The target is dTMP kinase from Leptospira, an enzyme that phosphorylates thymidine monophosphate. The site comprises an exposed strand, the loop after it and neighboring helices.

Target sequence: MKIEKPIFVVFEGIDGSGKSTLCKSLTEKLTERGIPSVNFTEPTNFETGKYLRKFLRGEIDLERKEQIDAFLNDREESLRQNILPSLESGKNVLLDRYMYSTAAYQSGDDLLPETIIEKI

Starting binder: HLAFTVEGPRSREEYERAIARLGSEEAVIRAGTDALADFLLRLQRDPDAHANLSMRMEPDGLRPRPARFN

In silico complex, binder last:
Amino acid sequence: MKIEKPIFVVFEGIDGSGKSTLCKSLTEKLTERGIPSVNFTEPTNFETGKYLRKFLRGEIDLERKEQIDAFLNDREESLRQNILPSLESGKNVLLDRYMYSTAAYQSGDDLLPETIIEKI
Amino acid sequence: HLAFTVEGPRSREEYERAIARLGSEEAVIRAGTDALADFLLRLQRDPDAHANLSMRMEPDGLRPRPARFN
């Protein structure tokens, strides 16, 4: 199968449900079939992701606005360093994102789906 | 770039049911790979398909479904 334009896929779901295994395994199987694909996880391993994980582990406290900013900052690094370069190199991207039970995800106007799509 | 979402299992139990129904985790992965590859082909033919389609874990594996979220 030949895909003229790489596709960005976002995996949604609850941690511990098998989402990460599914995302990783599907990426591997697509690649085995000659469909170039890579997967990434958010929060990332960049400095923005390390900061966000400190909050998620309870090592620091953040006000609601700071929580939203932390998620958005890490998303921007994920787009800049992982997602967009991979798409531009001709690979599908399968993104396994952390389920946010905090303000950004629960706002109802979650910037994640629409923001990612519009930036791509 | 085209984009869409995959709704993964809503619980560990939902994923385990798919494994049981299809016989193994490998079978679930294979069926999901087939479905995803077919969906990618569909998006090539209809650039607006991502607005109308997504994928979701069903009792018998990962399946395409109408998107437009609640």

All structures and binding effects here are computed predictions, not measurements. Each variant is compared with the working design, the best so far.

## Position 44

What does Gln44→Glu do in the binder's second helix? Predicted affinity decreases. Glutamine grazes target Ile3 and Lys5, glutamate grazes Ile3 and Ile35, and binder Leu43 loses target Ile7. A charge may sit poorly among these isoleucines.

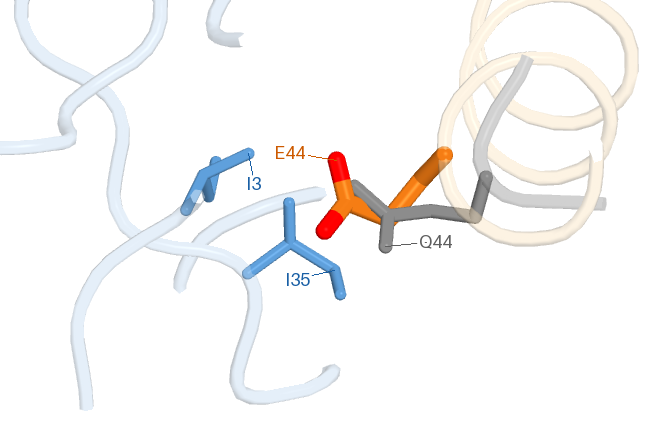
Gln44→Glu near target Ile3 and Ile35, with the old binder overlaid on the new pose, the old side chain gray, the new orange and target residues blue. Dashes in these pictures mark polar contacts in a single prediction; the text follows the consensus of the predictions, so the two can differ.

## Position 6

Can the binder's strand accommodate Val6→Ala? The replacement is predicted to weaken binding. Alanine keeps the backbone hydrogen bonds to target Val10 and Glu12 and still touches Phe11, but misses Val9, suggesting that side-chain bulk matters too.

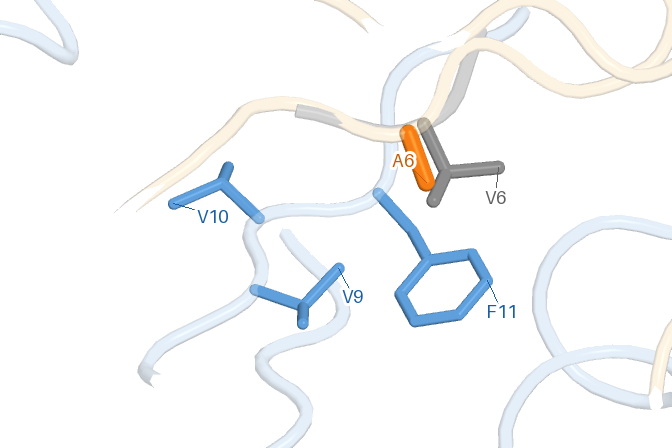
Val6→Ala beside target Val9, Val10 and Phe11.

## Position 40

How does Leu40→Tyr fare in the second helix? Predicted affinity increases, making this the working design. Leucine rests against target Ile7 alone. Tyrosine also reaches Leu30, Ile35 and Asn92, hydrogen-bonding to the last. Its ring and hydroxyl seem suited to a greasy patch with a polar edge.

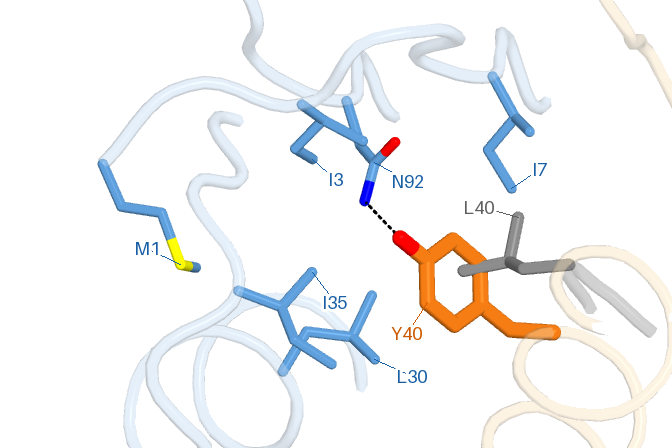
Leu40→Tyr with target Ile7, Leu30, Ile35 and Asn92.

## Positions 1, 10 and 41

What follows from combining His1→Asn, Arg10→Gln and Leu41→Glu? Together they are predicted to be deleterious. At the binder's tip, Asn1 keeps target Ile120 but loses Pro6 and Leu87. Gln10 only skims the target, and Glu41 gives up a faint contact with Arg33. The binder also shifts, and no single replacement can be blamed.

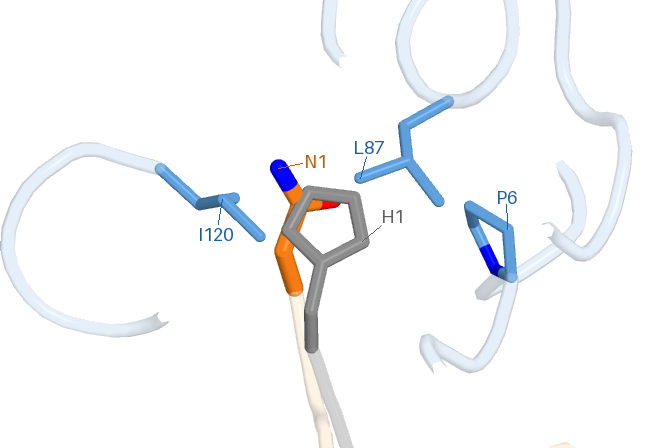
His1→Asn near target Pro6, Leu87 and Ile120.

## Position 40 again

And Tyr40→Arg? Predicted affinity falls. Arginine forms a salt bridge with target Glu4 and retains Ile7 and Ile35, but loses Leu30 and Asn92 as the binder moves. The charge pair apparently cannot make up for tyrosine's fit.

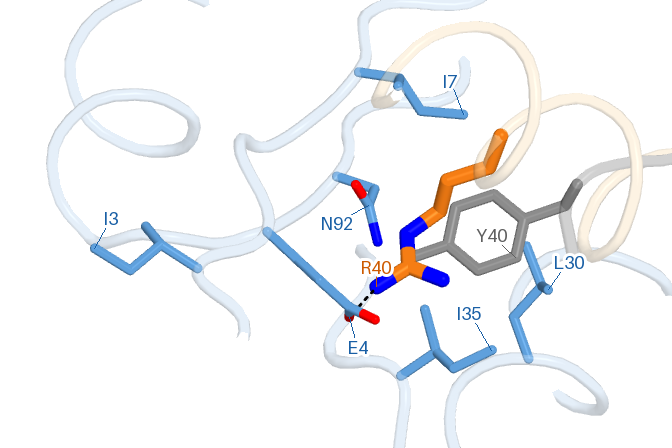
Tyr40→Arg among target Glu4, Ile7, Leu30, Ile35 and Asn92.

## Position 6 again

What about Val6→Leu? This is predicted to weaken binding. Leucine keeps the backbone bonds and touches target Val9 as well as Phe11, yet the pose changes and binder Ile29 loses target Gly18 and Thr21. With alanine also disfavored, valine's size and strand-friendly branching probably fit best.

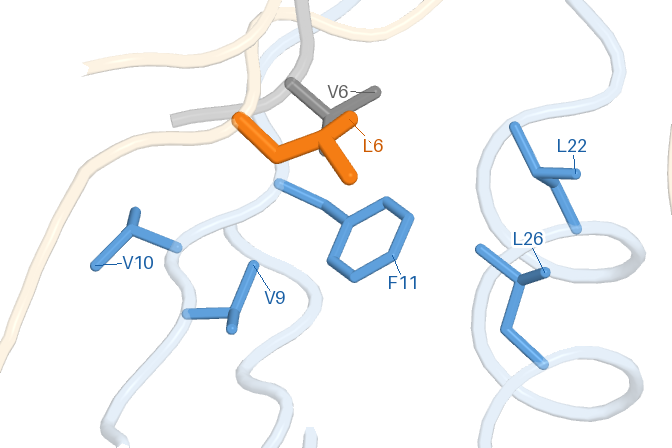
Val6→Leu beside target Val9, Val10 and Phe11.

## Position 3

Does Ala3→Tyr change anything in the strand? It is predicted to be neutral, and alanine stays. Both residues meet target Phe8 and Ile117, and tyrosine adds a hydrogen bond to Glu114. Small losses elsewhere, including binder Thr5 against target Pro113, may cancel that gain.

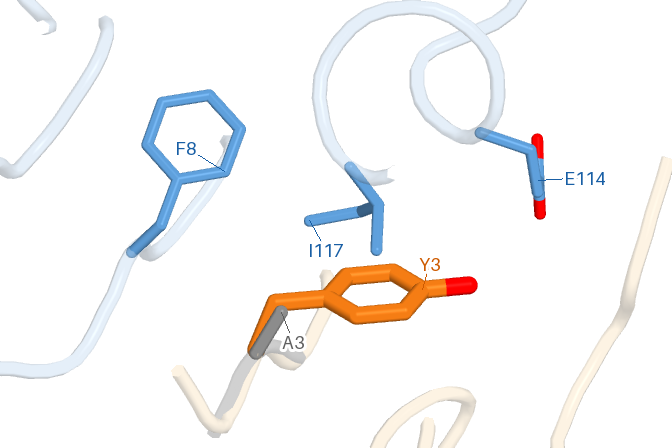
Ala3→Tyr with target Phe8, Glu114 and Ile117.

## Positions 1, 4 and 40

How do His1→Gln, Phe4→Tyr and Tyr40→Leu act together? Predicted affinity decreases sharply. Gln1 loses target Pro6 and Leu87, Tyr4 in the strand loses Val9, and Leu40 keeps only Ile7. Packing thins in three places, so their shares of the loss cannot be separated.

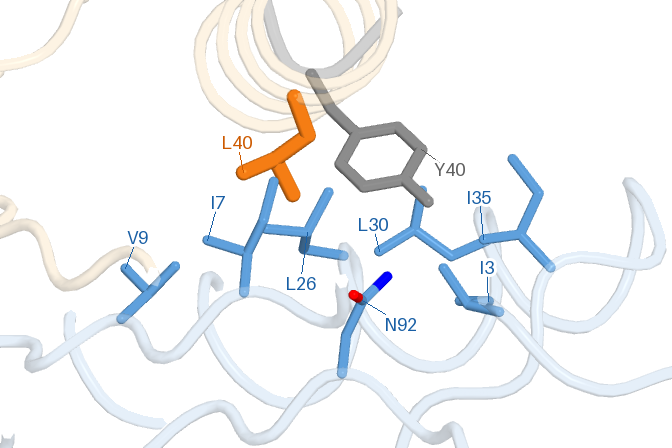
Tyr40→Leu near target Ile7, Leu30, Ile35 and Asn92.

## Position 4

What happens with Phe4→Arg? The variant is predicted to bind more weakly. Phenylalanine lies against target Ile7 and Val9, with backbone bonds to Phe8 and Val10. Arginine loses all of these and merely brushes Pro113 and Glu114 in a shifted pose. A charge here seems incompatible with the hydrophobic face of the paired strands.

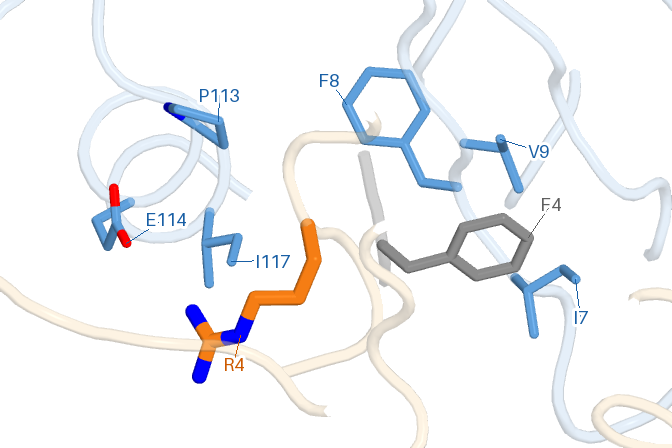
Phe4→Arg with target Ile7, Val9, Pro113 and Glu114.

## Position 9

What does Pro9→Ala do in the loop after the strand? It is predicted to strengthen binding and joins the working design. Both residues touch target Ser17, but alanine adds a backbone-to-backbone hydrogen bond. Unlike proline, it has an amide hydrogen to donate, which may help in this pose.

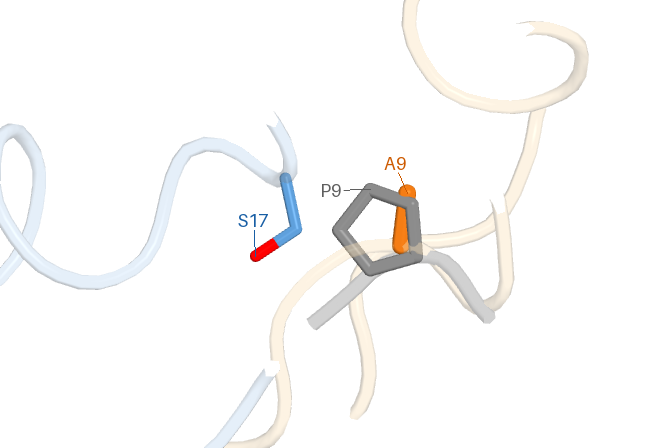
Pro9→Ala beside target Ser17.

## Positions 8, 37 and 52

What comes of Gly8→Leu, Ala37→Leu and Asn52→Gly? Predicted affinity increases, and all three carry forward. Leu8, ending the strand, keeps the backbone bond to target Glu12 and adds contacts with Lys19 and Leu22. In the second helix, position 37 trades target Lys29 for Arg33, while loop position 52 still has no lasting contact. Binder Ala9 now bonds to target Ile14 instead of Ser17. Added hydrophobic packing plausibly helps, though no replacement is tested alone.

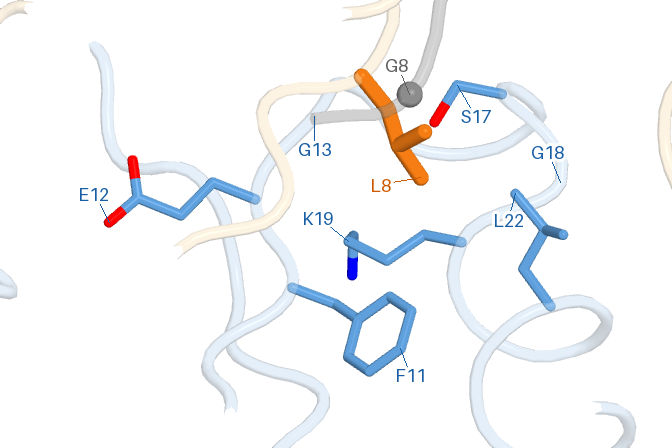
Gly8→Leu with target Glu12, Lys19 and Leu22.

## Position 4 again

How does Phe4→Val compare? It is predicted to be deleterious. Valine preserves both backbone bonds but no longer touches target Ile7 or Val9. Pairing the strands apparently accounts for only part of this position's contribution.

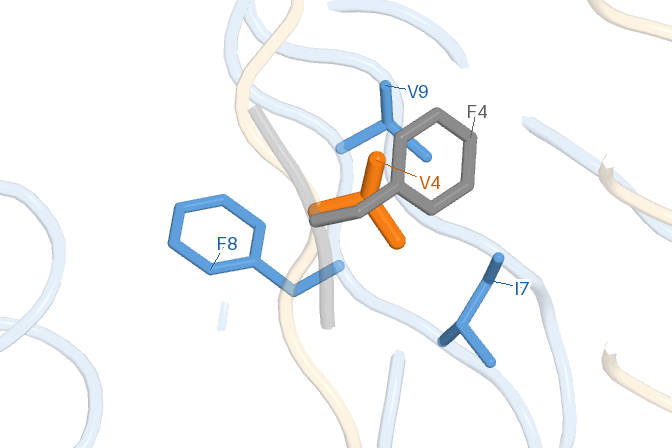
Phe4→Val near target Ile7, Phe8 and Val9.

## Positions 4, 9 and 13

What if Phe4→Val comes with Ala9→Pro and Glu13→Ala? Predicted affinity goes down. Val4 again misses target Ile7 and Val9. Pro9 keeps the Ile14 bond and touches Ser17, while position 13, in the first helix, holds no persistent contact either way. The valine, unfavorable alone, is the likely cause.

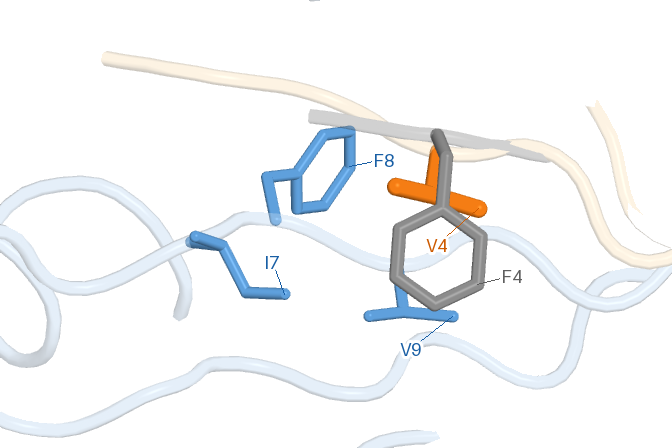
Phe4→Val beside target Ile7, Phe8 and Val9.

## Positions 4, 40 and 44

And Phe4→Val with Tyr40→Leu and Gln44→Arg? The set is predicted to weaken binding. Leu40 meets target Ile7, Val9 and Leu26 but gives up Leu30, Ile35 and Asn92. Arg44 exchanges a hydrogen bond to the target's Lys5 backbone for a salt bridge with Glu4. The new contacts seem insufficient to offset the missing rings.

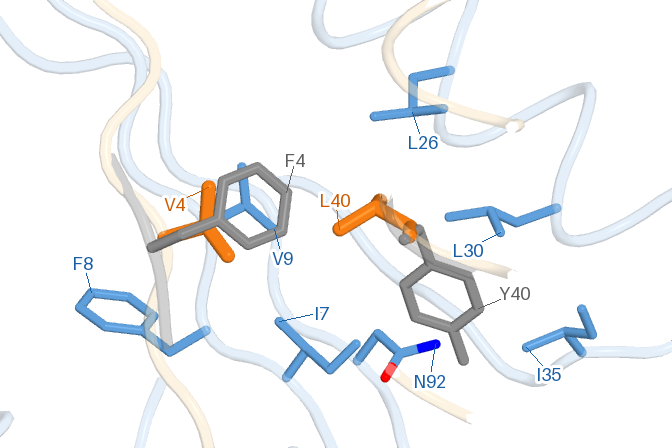
Tyr40→Leu and Phe4→Val with target Ile7, Val9, Leu26, Leu30 and Asn92.

## Position 9 again

What does Ala9→Pro do alone? Predicted affinity is essentially unchanged, and alanine remains. Proline maintains the backbone bond to target Ile14 and adds contact with Ser17. Alanine's earlier advantage may depend on its bond to Ser17, which the working design no longer makes.

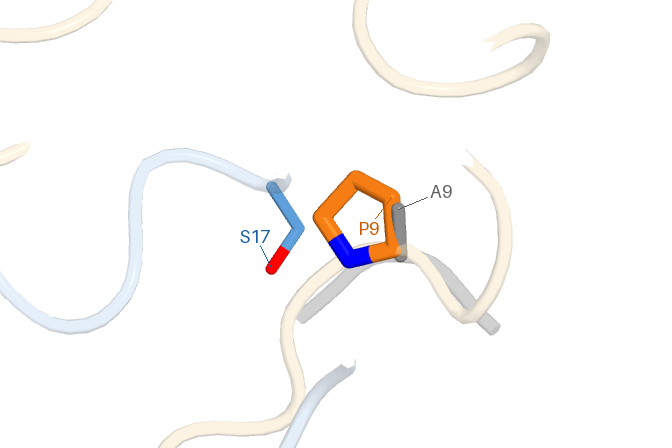
Ala9→Pro next to target Ser17.

## Positions 9, 40 and 44

How do Ala9→Pro, Tyr40→Leu and Gln44→Arg combine? They are predicted to be neutral, and none is adopted. Pro9 again touches target Ser17. Leu40 retains Ile7 and Leu30 but loses Ile35 and Asn92, while Arg44 lies against Glu4 and Ile7 without the Lys5 bond. Binder Leu37 gains target Leu30. With Phe4 present, these contacts may compensate for the tyrosine.

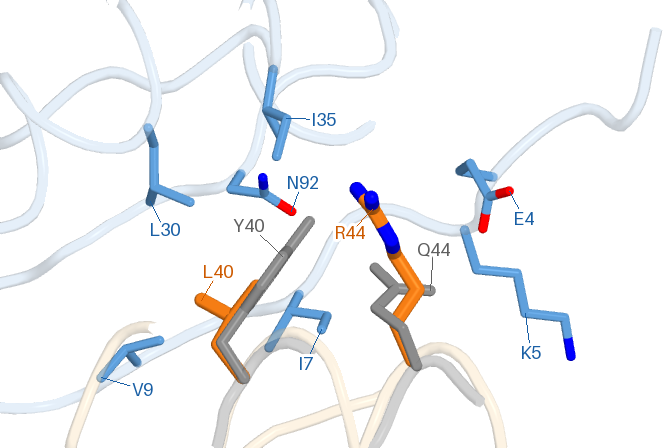
Tyr40→Leu and Gln44→Arg with target Glu4, Ile7, Leu30 and Asn92.

## What the target favors

The best design overall carries Gly8→Leu, Pro9→Ala, Ala37→Leu, Leu40→Tyr and Asn52→Gly. Its predicted affinity is much higher than at the start, and its interface is modelled with confidence.

Final binder: HLAFTVELARSREEYERAIARLGSEEAVIRAGTDALLDFYLRLQRDPDAHAGLSMRMEPDGLRPRPARFN

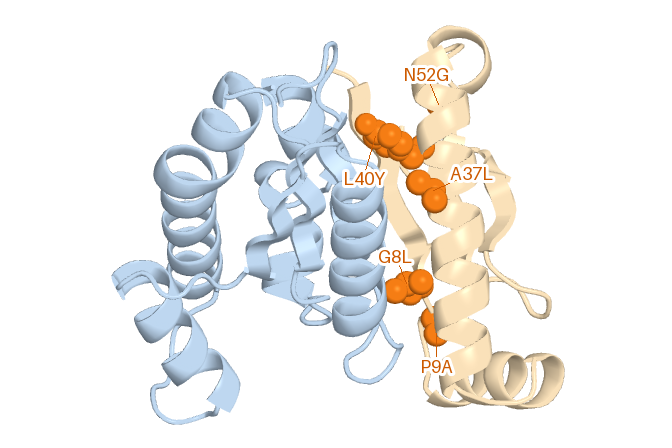
The final complex, with the target pale blue, the binder pale orange and side chains that differ from the start as orange spheres.

The predictions favor a binder strand whose positions 2, 4, 6 and 8 hydrogen-bond to the backbone of target Phe8, Val10 and Glu12. Along it, they prefer phenylalanine at 4, covering target Ile7 and Val9, and valine at 6, against Phe11. Leucines at 8 and 37 are supported only as part of a group. Positions 3 and 9 are more forgiving.

The binder's second helix should lay hydrophobic side chains along target Leu22, Leu26 and Leu30. Tyrosine is favored at 40, where it also bonds to target Asn92, although leucine does about as well alongside Arg44 and Pro9. The predictions argue against arginine at 4 or 40, valine at 4, alanine or leucine at 6, and glutamate at 44.